How can a small protein grip a surface that mixes oily side chains with charged ones? Nonpolar groups gain from being buried, while charges give up water at a cost unless they find a partner. The target here, a co-chaperone DjlA N-terminal domain-containing protein from Bacillota, poses this problem with leucine, isoleucine and phenylalanine set among arginines and amides.

Target sequence: MMYEQDYIMRIIANLVQFLARIVFGKDTATYELSRDEEHKESDELHKALVVLLSEGEINEAENLLFDKFNPKDNRHMMVAVDFYHRLNNLDDGVLQENDFSREEIEEGLRDIASKAGIVILNRHGVT

Starting binder, a helical miniprotein of 63 residues: DYEKAVKKIEKMNRTERKIYLAILFNIYNTLADAWNDSGGDPKIDKALKYIEKLILRINRLLQ

Computed backbone of the complex, before any changes:
């Protein structure tokens, strides 16, 4: 229903904001390229994800994120937060055409946060 | 205020902590919506930071 989809989009946006705030102290979910050798790996992951999303390869992009994610690297968390923020900005039709859903965005955020030791519970989290 | 809330959380069992965590995320959602609608009201920001601290504390106790 349209009201349910608006609600879940806001929940996702608020989770993105929550993670950006507690990990980086930022109010925005934007990953910024460092352009130095120390952060080359996170920069390259971000670039690869953006390319895959531009090609409509949502599931492949999420698989790459989970494959490369280093939970000990806070910049990888910002890459992930930026990624799910971009997914949440996609129209429902684009998500559906790629066999993806808003519920999967929320689940993916919860899973990536869990890998970094952060338990996130939604309105259905008591199970 | 924070220390009182922490003392209550420390007395909870694991199930109670999960319930409170879910409640805190619900409160966070409401405050975050209000914060964005207000263009970043610092009083709401302060409340968000308080809730964030509680969420993080419960998280450590759930580990």
């Amino acid at each position: 229903m349209m009201y349910e989809q608006d609600y879940i989009m806001r929940i996702i946006a608020n989770l993105v904001q929550f993670l950006a705030r507690i990990v980086f102290g930022k109010d925005t979910a934007t990953y910024e390229l460092s352009r130095d050798e120390e952060h080359k790996e996170s920069d390259e992951l971000h670039k690869a994800l953006v390319v895959l999303l531009s090609e409509g390869e949502i599931n492949e992009a999420e698989n790459l994120l989970f494959d490369k994610f280093n939970p000990k690297d806070n910049r990888h968390m910002m890459v992930a937060v930026d990624f799910y923020h971009r997914l949440n900005n996609l129209d429902d039709g684009v998500l559906q055409e790629n066999d993806f859903s808003r519920e999967e965005i929320e689940e993916g955020l919860r899973d990536i946060a869990s890998k970094a030791g952060i338990v996130i519970l939604n309105r259905h989290g008591v199970t | 205020d924070y220390e009182k809330a922490v003392k209550k959380i420390e007395k909870m069992n694991r199930t109670e902590r999960k319930i409170y965590l879910a409640i805190l995320f619900n409160i966070y959602n409401t405050l975050a919506d209000a914060w964005n609608d207000s263009g970043g009201d610092p009083k709401i920001d302060k409340a968000l930071k308080y809730i964030e601290k509680l969420i993080l504390r419960i998280n450590r106790l759930l580990q």

All structures and outcomes here come from computation, not experiment. Each candidate carries one swap and is compared with the reference, the best design so far.

Binder Leu48, in helix 3, lies against target Arg21. What happens with Leu48 to His?

Result: By the model, the candidate is much less likely to bind. It cannot be placed on the target with confidence. A polar ring may be a poor substitute for leucine beside the arginine's hydrocarbon stem.

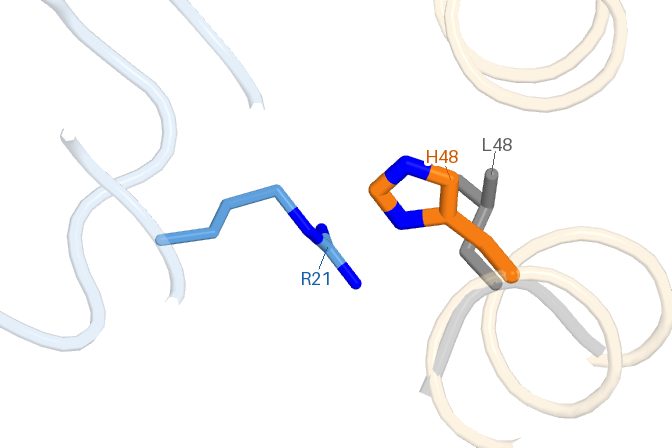
Leu48 to His, laid onto the earlier pose, with the old side chain gray, the new one orange and target Arg21 blue. Dashes in these pictures mark polar contacts in a single prediction; the text follows the consensus of the predictions, so the two can differ.

In helix 2, binder Leu21 rests on target Val119 and Leu121. How does Leu21 to Phe fare?

Result: Predicted binding becomes much less likely. The ring meets target Ile120 and Leu121 but leaves Val119. Binder Asn59 gains a backbone hydrogen bond to target Gly117, while binder Asn29 loses target Ile11 and its backbone bond to Asn14. The extra bulk probably shifts the helix.

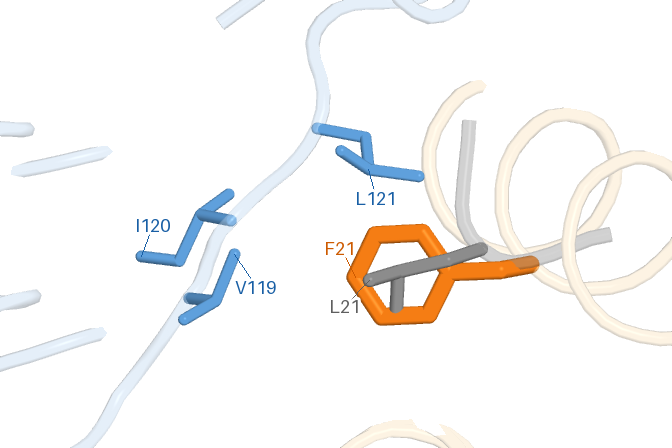
Leu21 to Phe beside target Val119, Ile120 and Leu121.

Binder Ala22, also in helix 2, touches target Leu121. What does Ala22 to Glu do?

Result: The model rates it less likely to bind. Glutamate also reaches target Asn122, but binder Phe25 loses target Leu15. A charged group may sit badly against Leu121.

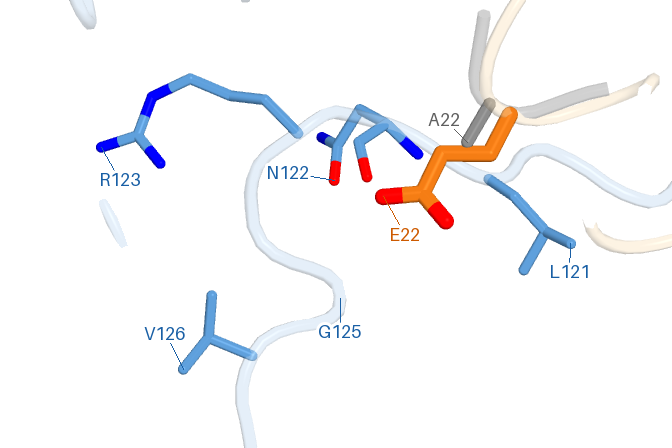
Ala22 to Glu near target Leu121, Asn122 and Arg123.

One helical turn along, binder Asn26 grazes target Arg123. What follows from Asn26 to Asp?

Result: This candidate is more likely to bind, by the model, and becomes the reference. Aspartate forms a salt bridge with Arg123, and binder Lys18 now meets target Leu121. Adding a complementary charge with little change in shape probably explains the gain.

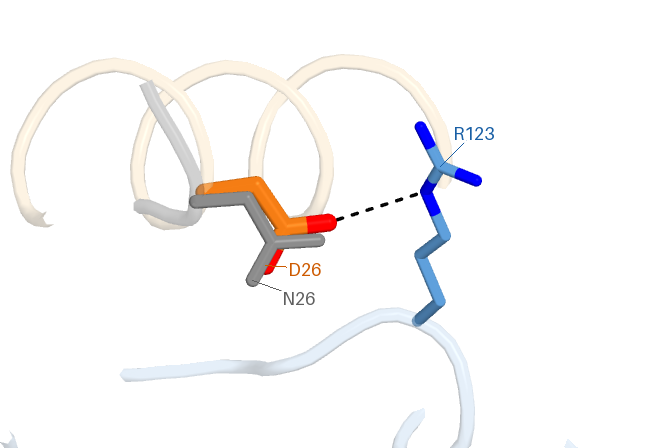
Asn26 to Asp beside target Arg123.

Binder Lys18, in helix 2, now leans on target Leu121. What about Lys18 to Leu?

Result: The modelled chance of binding is about the same, so lysine stays. Leucine makes the same contact, suggesting that lysine's carbon chain already suffices.

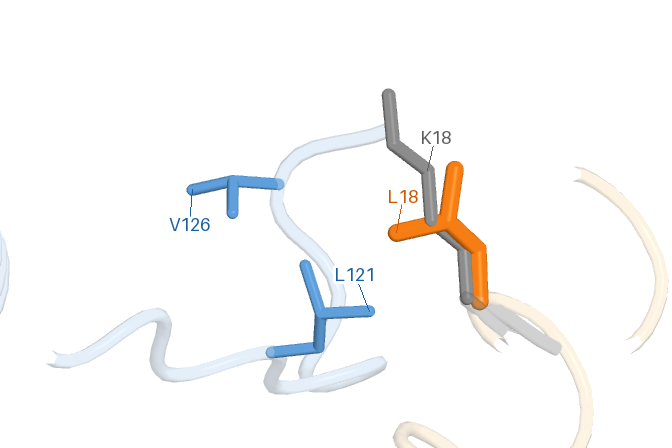
Lys18 to Leu near target Leu121 and Val126.

Binder Ile55, in helix 3, presses against target Phe18. How does Ile55 to Leu compare?

Result: The model finds binding much less likely. Leucine still touches Phe18, though binder Ala32 loses target Asn14. The two side chains are isomers, so the position of the branch may matter, but the contacts hardly explain so large a drop.

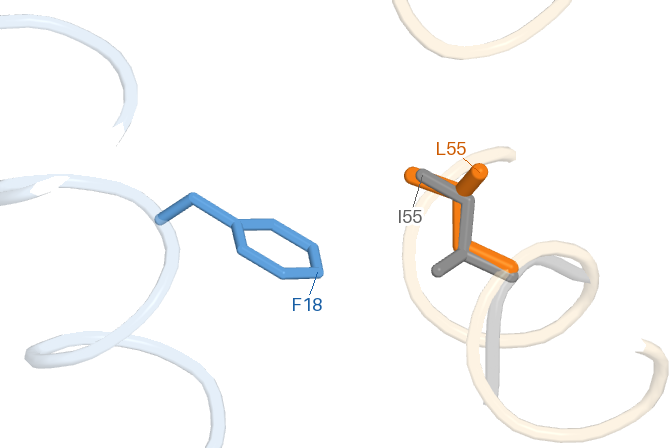
Ile55 to Leu beside target Phe18.

Binder Ile19, in helix 2, initially touches target Val126 but has no consistent partner in the current reference. What comes of Ile19 to Met?

Result: It is about as likely to bind, by the model, and isoleucine is kept. Methionine finds no lasting partner either, so this position appears peripheral.

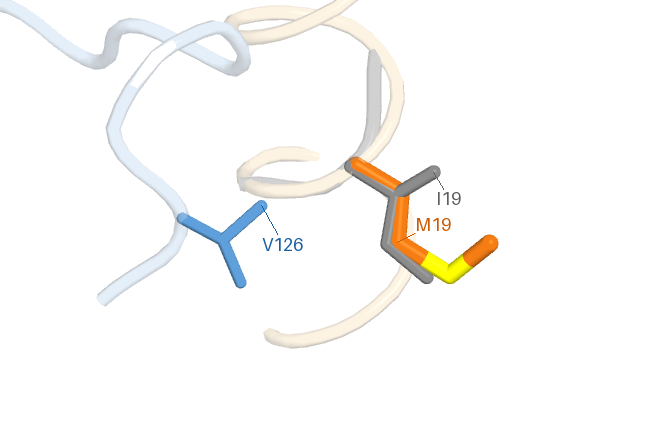
Ile19 to Met near target Val126.

From helix 2, binder Tyr28 contacts target Phe18. What is the effect of Tyr28 to Ile?

Result: Binding is much less likely in the model. Isoleucine makes no stable contact with the target, probably because it lacks the reach and flat face of an aromatic ring.

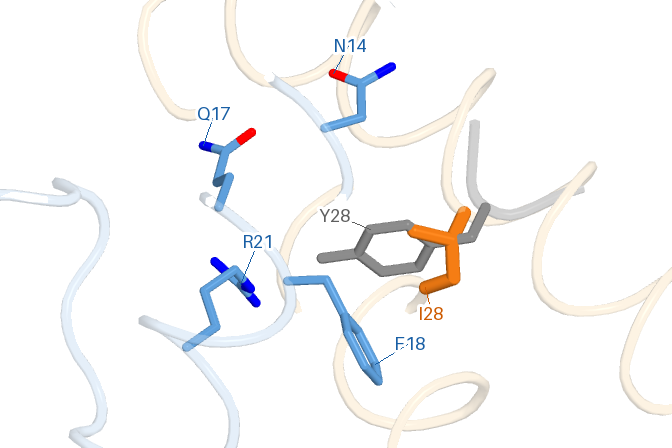
Tyr28 to Ile near target Asn14, Gln17, Phe18 and Arg21.

Binder Trp35, in helix 2, lies against target Gln17 and Asp27. How does Trp35 to Lys turn out?

Result: The candidate is predicted to be less likely to bind. Lysine forms a salt bridge with Asp27 but brings its positive charge close to target Arg21, and binder Asn36 loses its hydrogen bond to Gln17. Repulsion and the missing ring may outweigh the new ion pair.

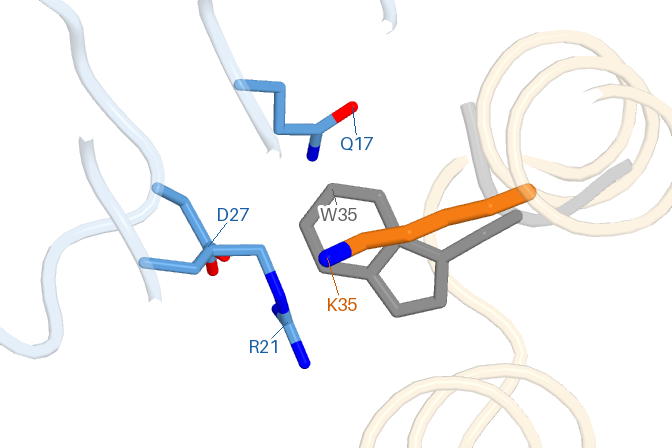
Trp35 to Lys among target Gln17, Arg21 and Asp27.

Binder Leu56, in helix 3, meets target Ile22. What does the model make of Leu56 to Val?

Result: It judges the candidate much less likely to bind. Valine still touches target Ile22, so lost contacts do not explain this. A shorter side chain that branches near the backbone may fit more loosely and suit the helix less well.

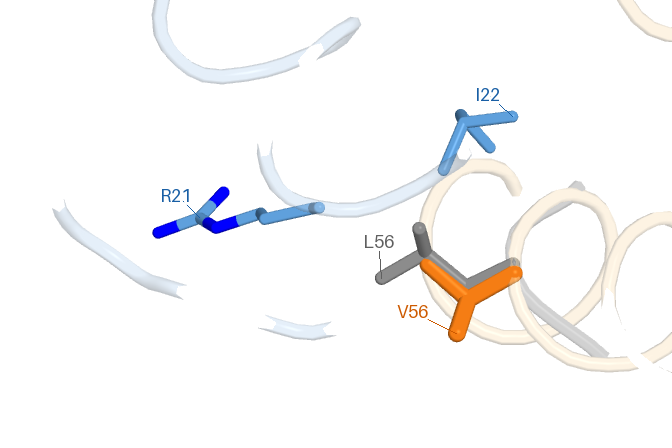
Leu56 to Val near target Arg21 and Ile22, with the old binder laid onto the new pose.

Binder Tyr28 has its ring against target Phe18. What happens with Tyr28 to Lys?

Result: By the model, binding is much less likely, and no reliable bound arrangement emerges. Lysine and isoleucine differ greatly, yet both lack the ring, which suggests that aromatic contact matters here.

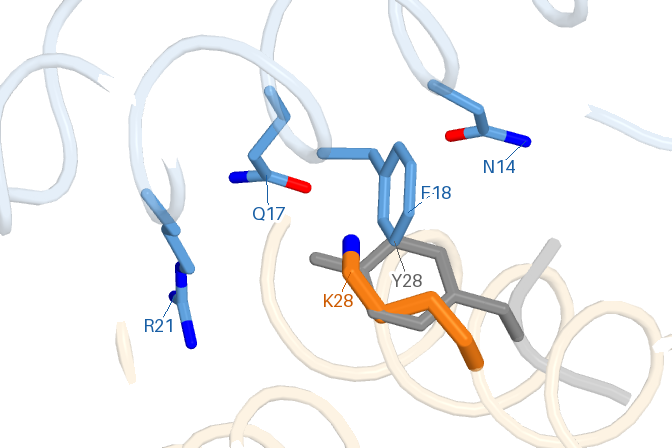
Tyr28 to Lys near target Asn14, Gln17, Phe18 and Arg21.

In the current reference, binder Ala22 only brushes target Leu121 and Arg123. How does Ala22 to Ser fare?

Result: The prediction moves toward less likely binding. Serine skims those residues and target Asn122. Like glutamate, it may put a polar group where a nonpolar one sits more comfortably.

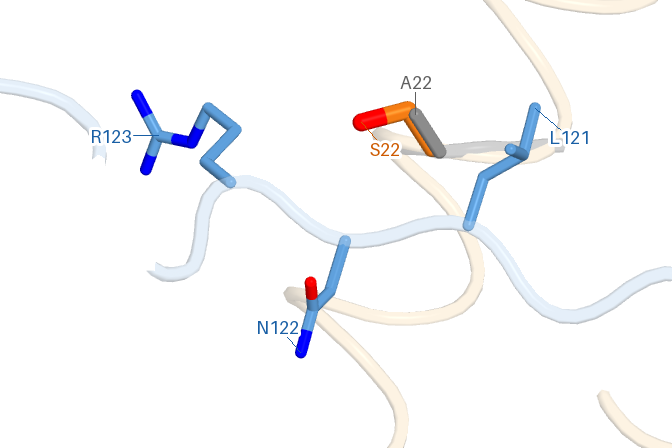
Ala22 to Ser beside target Leu121, Asn122 and Arg123.

Binder Asp45, in helix 3, forms a salt bridge with target Arg21 but sits near the like charge of target Asp27. What does Asp45 to Gln do?

Result: This candidate is much less likely to bind, by the model, and its placement is uncertain. Neutral glutamine removes both attraction and repulsion, so the salt bridge seems to count for more.

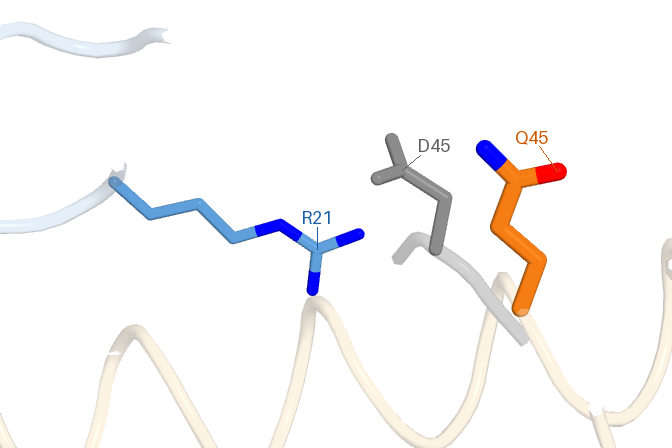
Asp45 to Gln beside target Arg21.

Binder Ala22 still makes only light contact with target Leu121 and Arg123. What follows from Ala22 to Ile?

Result: The model rates it more likely to bind, making it the new reference. Isoleucine settles against target Leu121, Asn122 and Arg123. Glutamate adds size too, so the benefit probably comes from filling this space with nonpolar bulk.

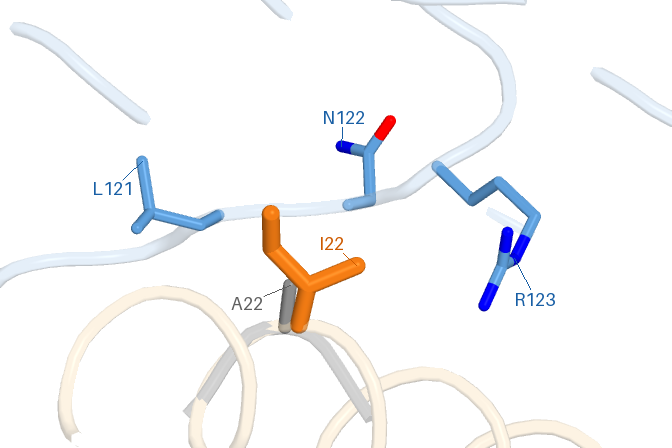
Ala22 to Ile beside target Leu121, Asn122 and Arg123.

Binder Asp33, in helix 2, rests against target Arg10, forms a salt bridge with it and hydrogen-bonds to target Asn14. How does Asp33 to Asn compare?

Result: The predicted likelihood of binding hardly changes, and aspartate remains. Asparagine gives up the salt bridge but keeps the Arg10 contact and the hydrogen bond, so this charge appears dispensable.

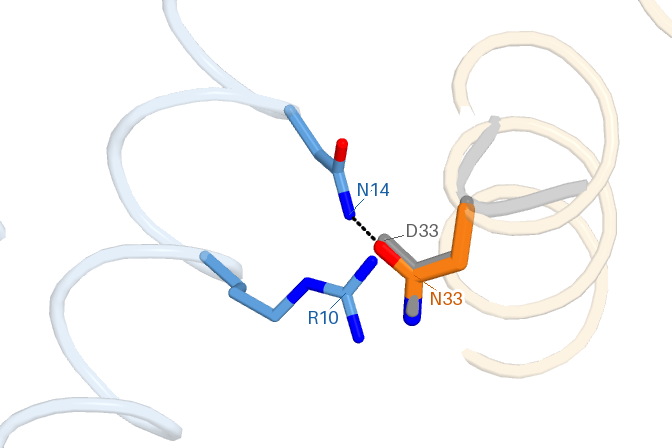
Asp33 to Asn beside target Arg10 and Asn14.

Binder Trp35 covers target Gln17 and Asp27. What is the effect of Trp35 to Tyr?

Result: Binding becomes more likely, by the model, and this candidate takes over as the reference. Tyrosine leaves Gln17 but touches Asp27 and hydrogen-bonds to it. Binder Ile22 also reaches target Val126, and binder Asp45 is no longer close to Asp27. Unlike lysine, tyrosine engages the acid without adding positive charge near target Arg21, which may explain the gain.

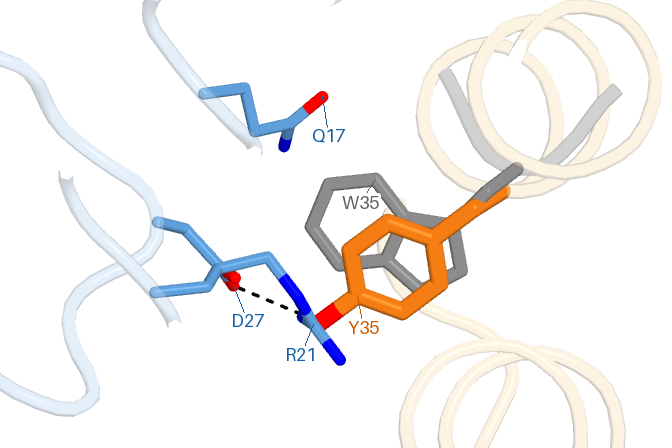
Trp35 to Tyr among target Gln17, Arg21 and Asp27.

Binder Lys49, in helix 3, is at the fringe of target Arg21. What comes of Lys49 to Val?

Result: The model finds it neither more nor less likely to bind, so the reference stands. Valine's contact is equally faint, and a new hydrogen bond from binder Gln63 to the backbone of target Gly117 brings no evident benefit.

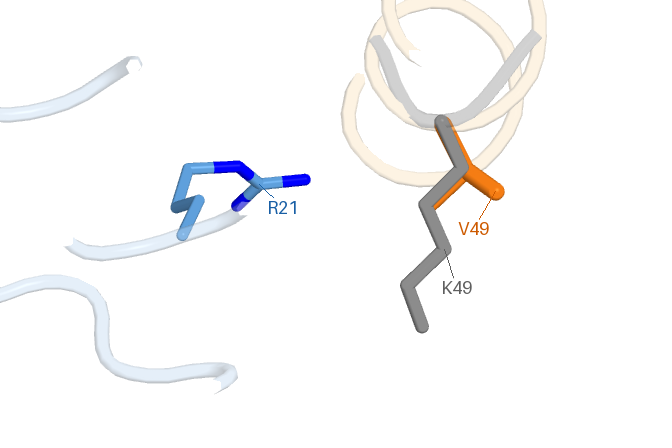
Lys49 to Val near target Arg21.

The best design overall combines Asn26 to Asp, Ala22 to Ile and Trp35 to Tyr. By the model, it is much more likely to bind than the starting binder, and its interface is predicted with confidence.

Final binder: DYEKAVKKIEKMNRTERKIYLIILFDIYNTLADAYNDSGGDPKIDKALKYIEKLILRINRLLQ

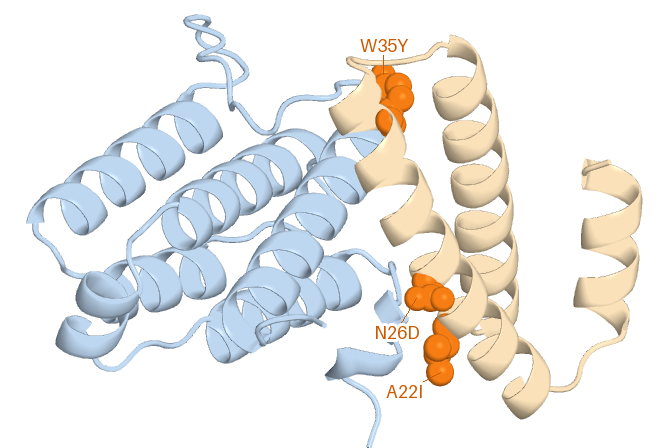
The final complex, with the target pale blue, the binder pale orange and side chains that differ from the start as orange spheres.

For this target, the predictions favor closely fitted nonpolar side chains. Binder Tyr28 and Ile55 meet target Phe18, binder Leu56 meets target Ile22, and binder Leu48 lies along target Arg21. Binder Leu21 and Ile22 cover the region around target Leu121. Binder Phe25, Asn29 and Asn59 also make interface contacts, though they go untested.

Among polar groups, the predictions favor aspartates at binder positions 26 and 45, facing target Arg123 and Arg21, and tyrosine at 35 to hydrogen-bond with target Asp27. Binder positions 18, 19, 33 and 49 tolerate the swaps tried. The changes to avoid, by the model, are polar residues at binder positions 22 and 48, lysine at 35, loss of the ring at 28 or the charge at 45, and even modest reshaping at 21, 55 and 56.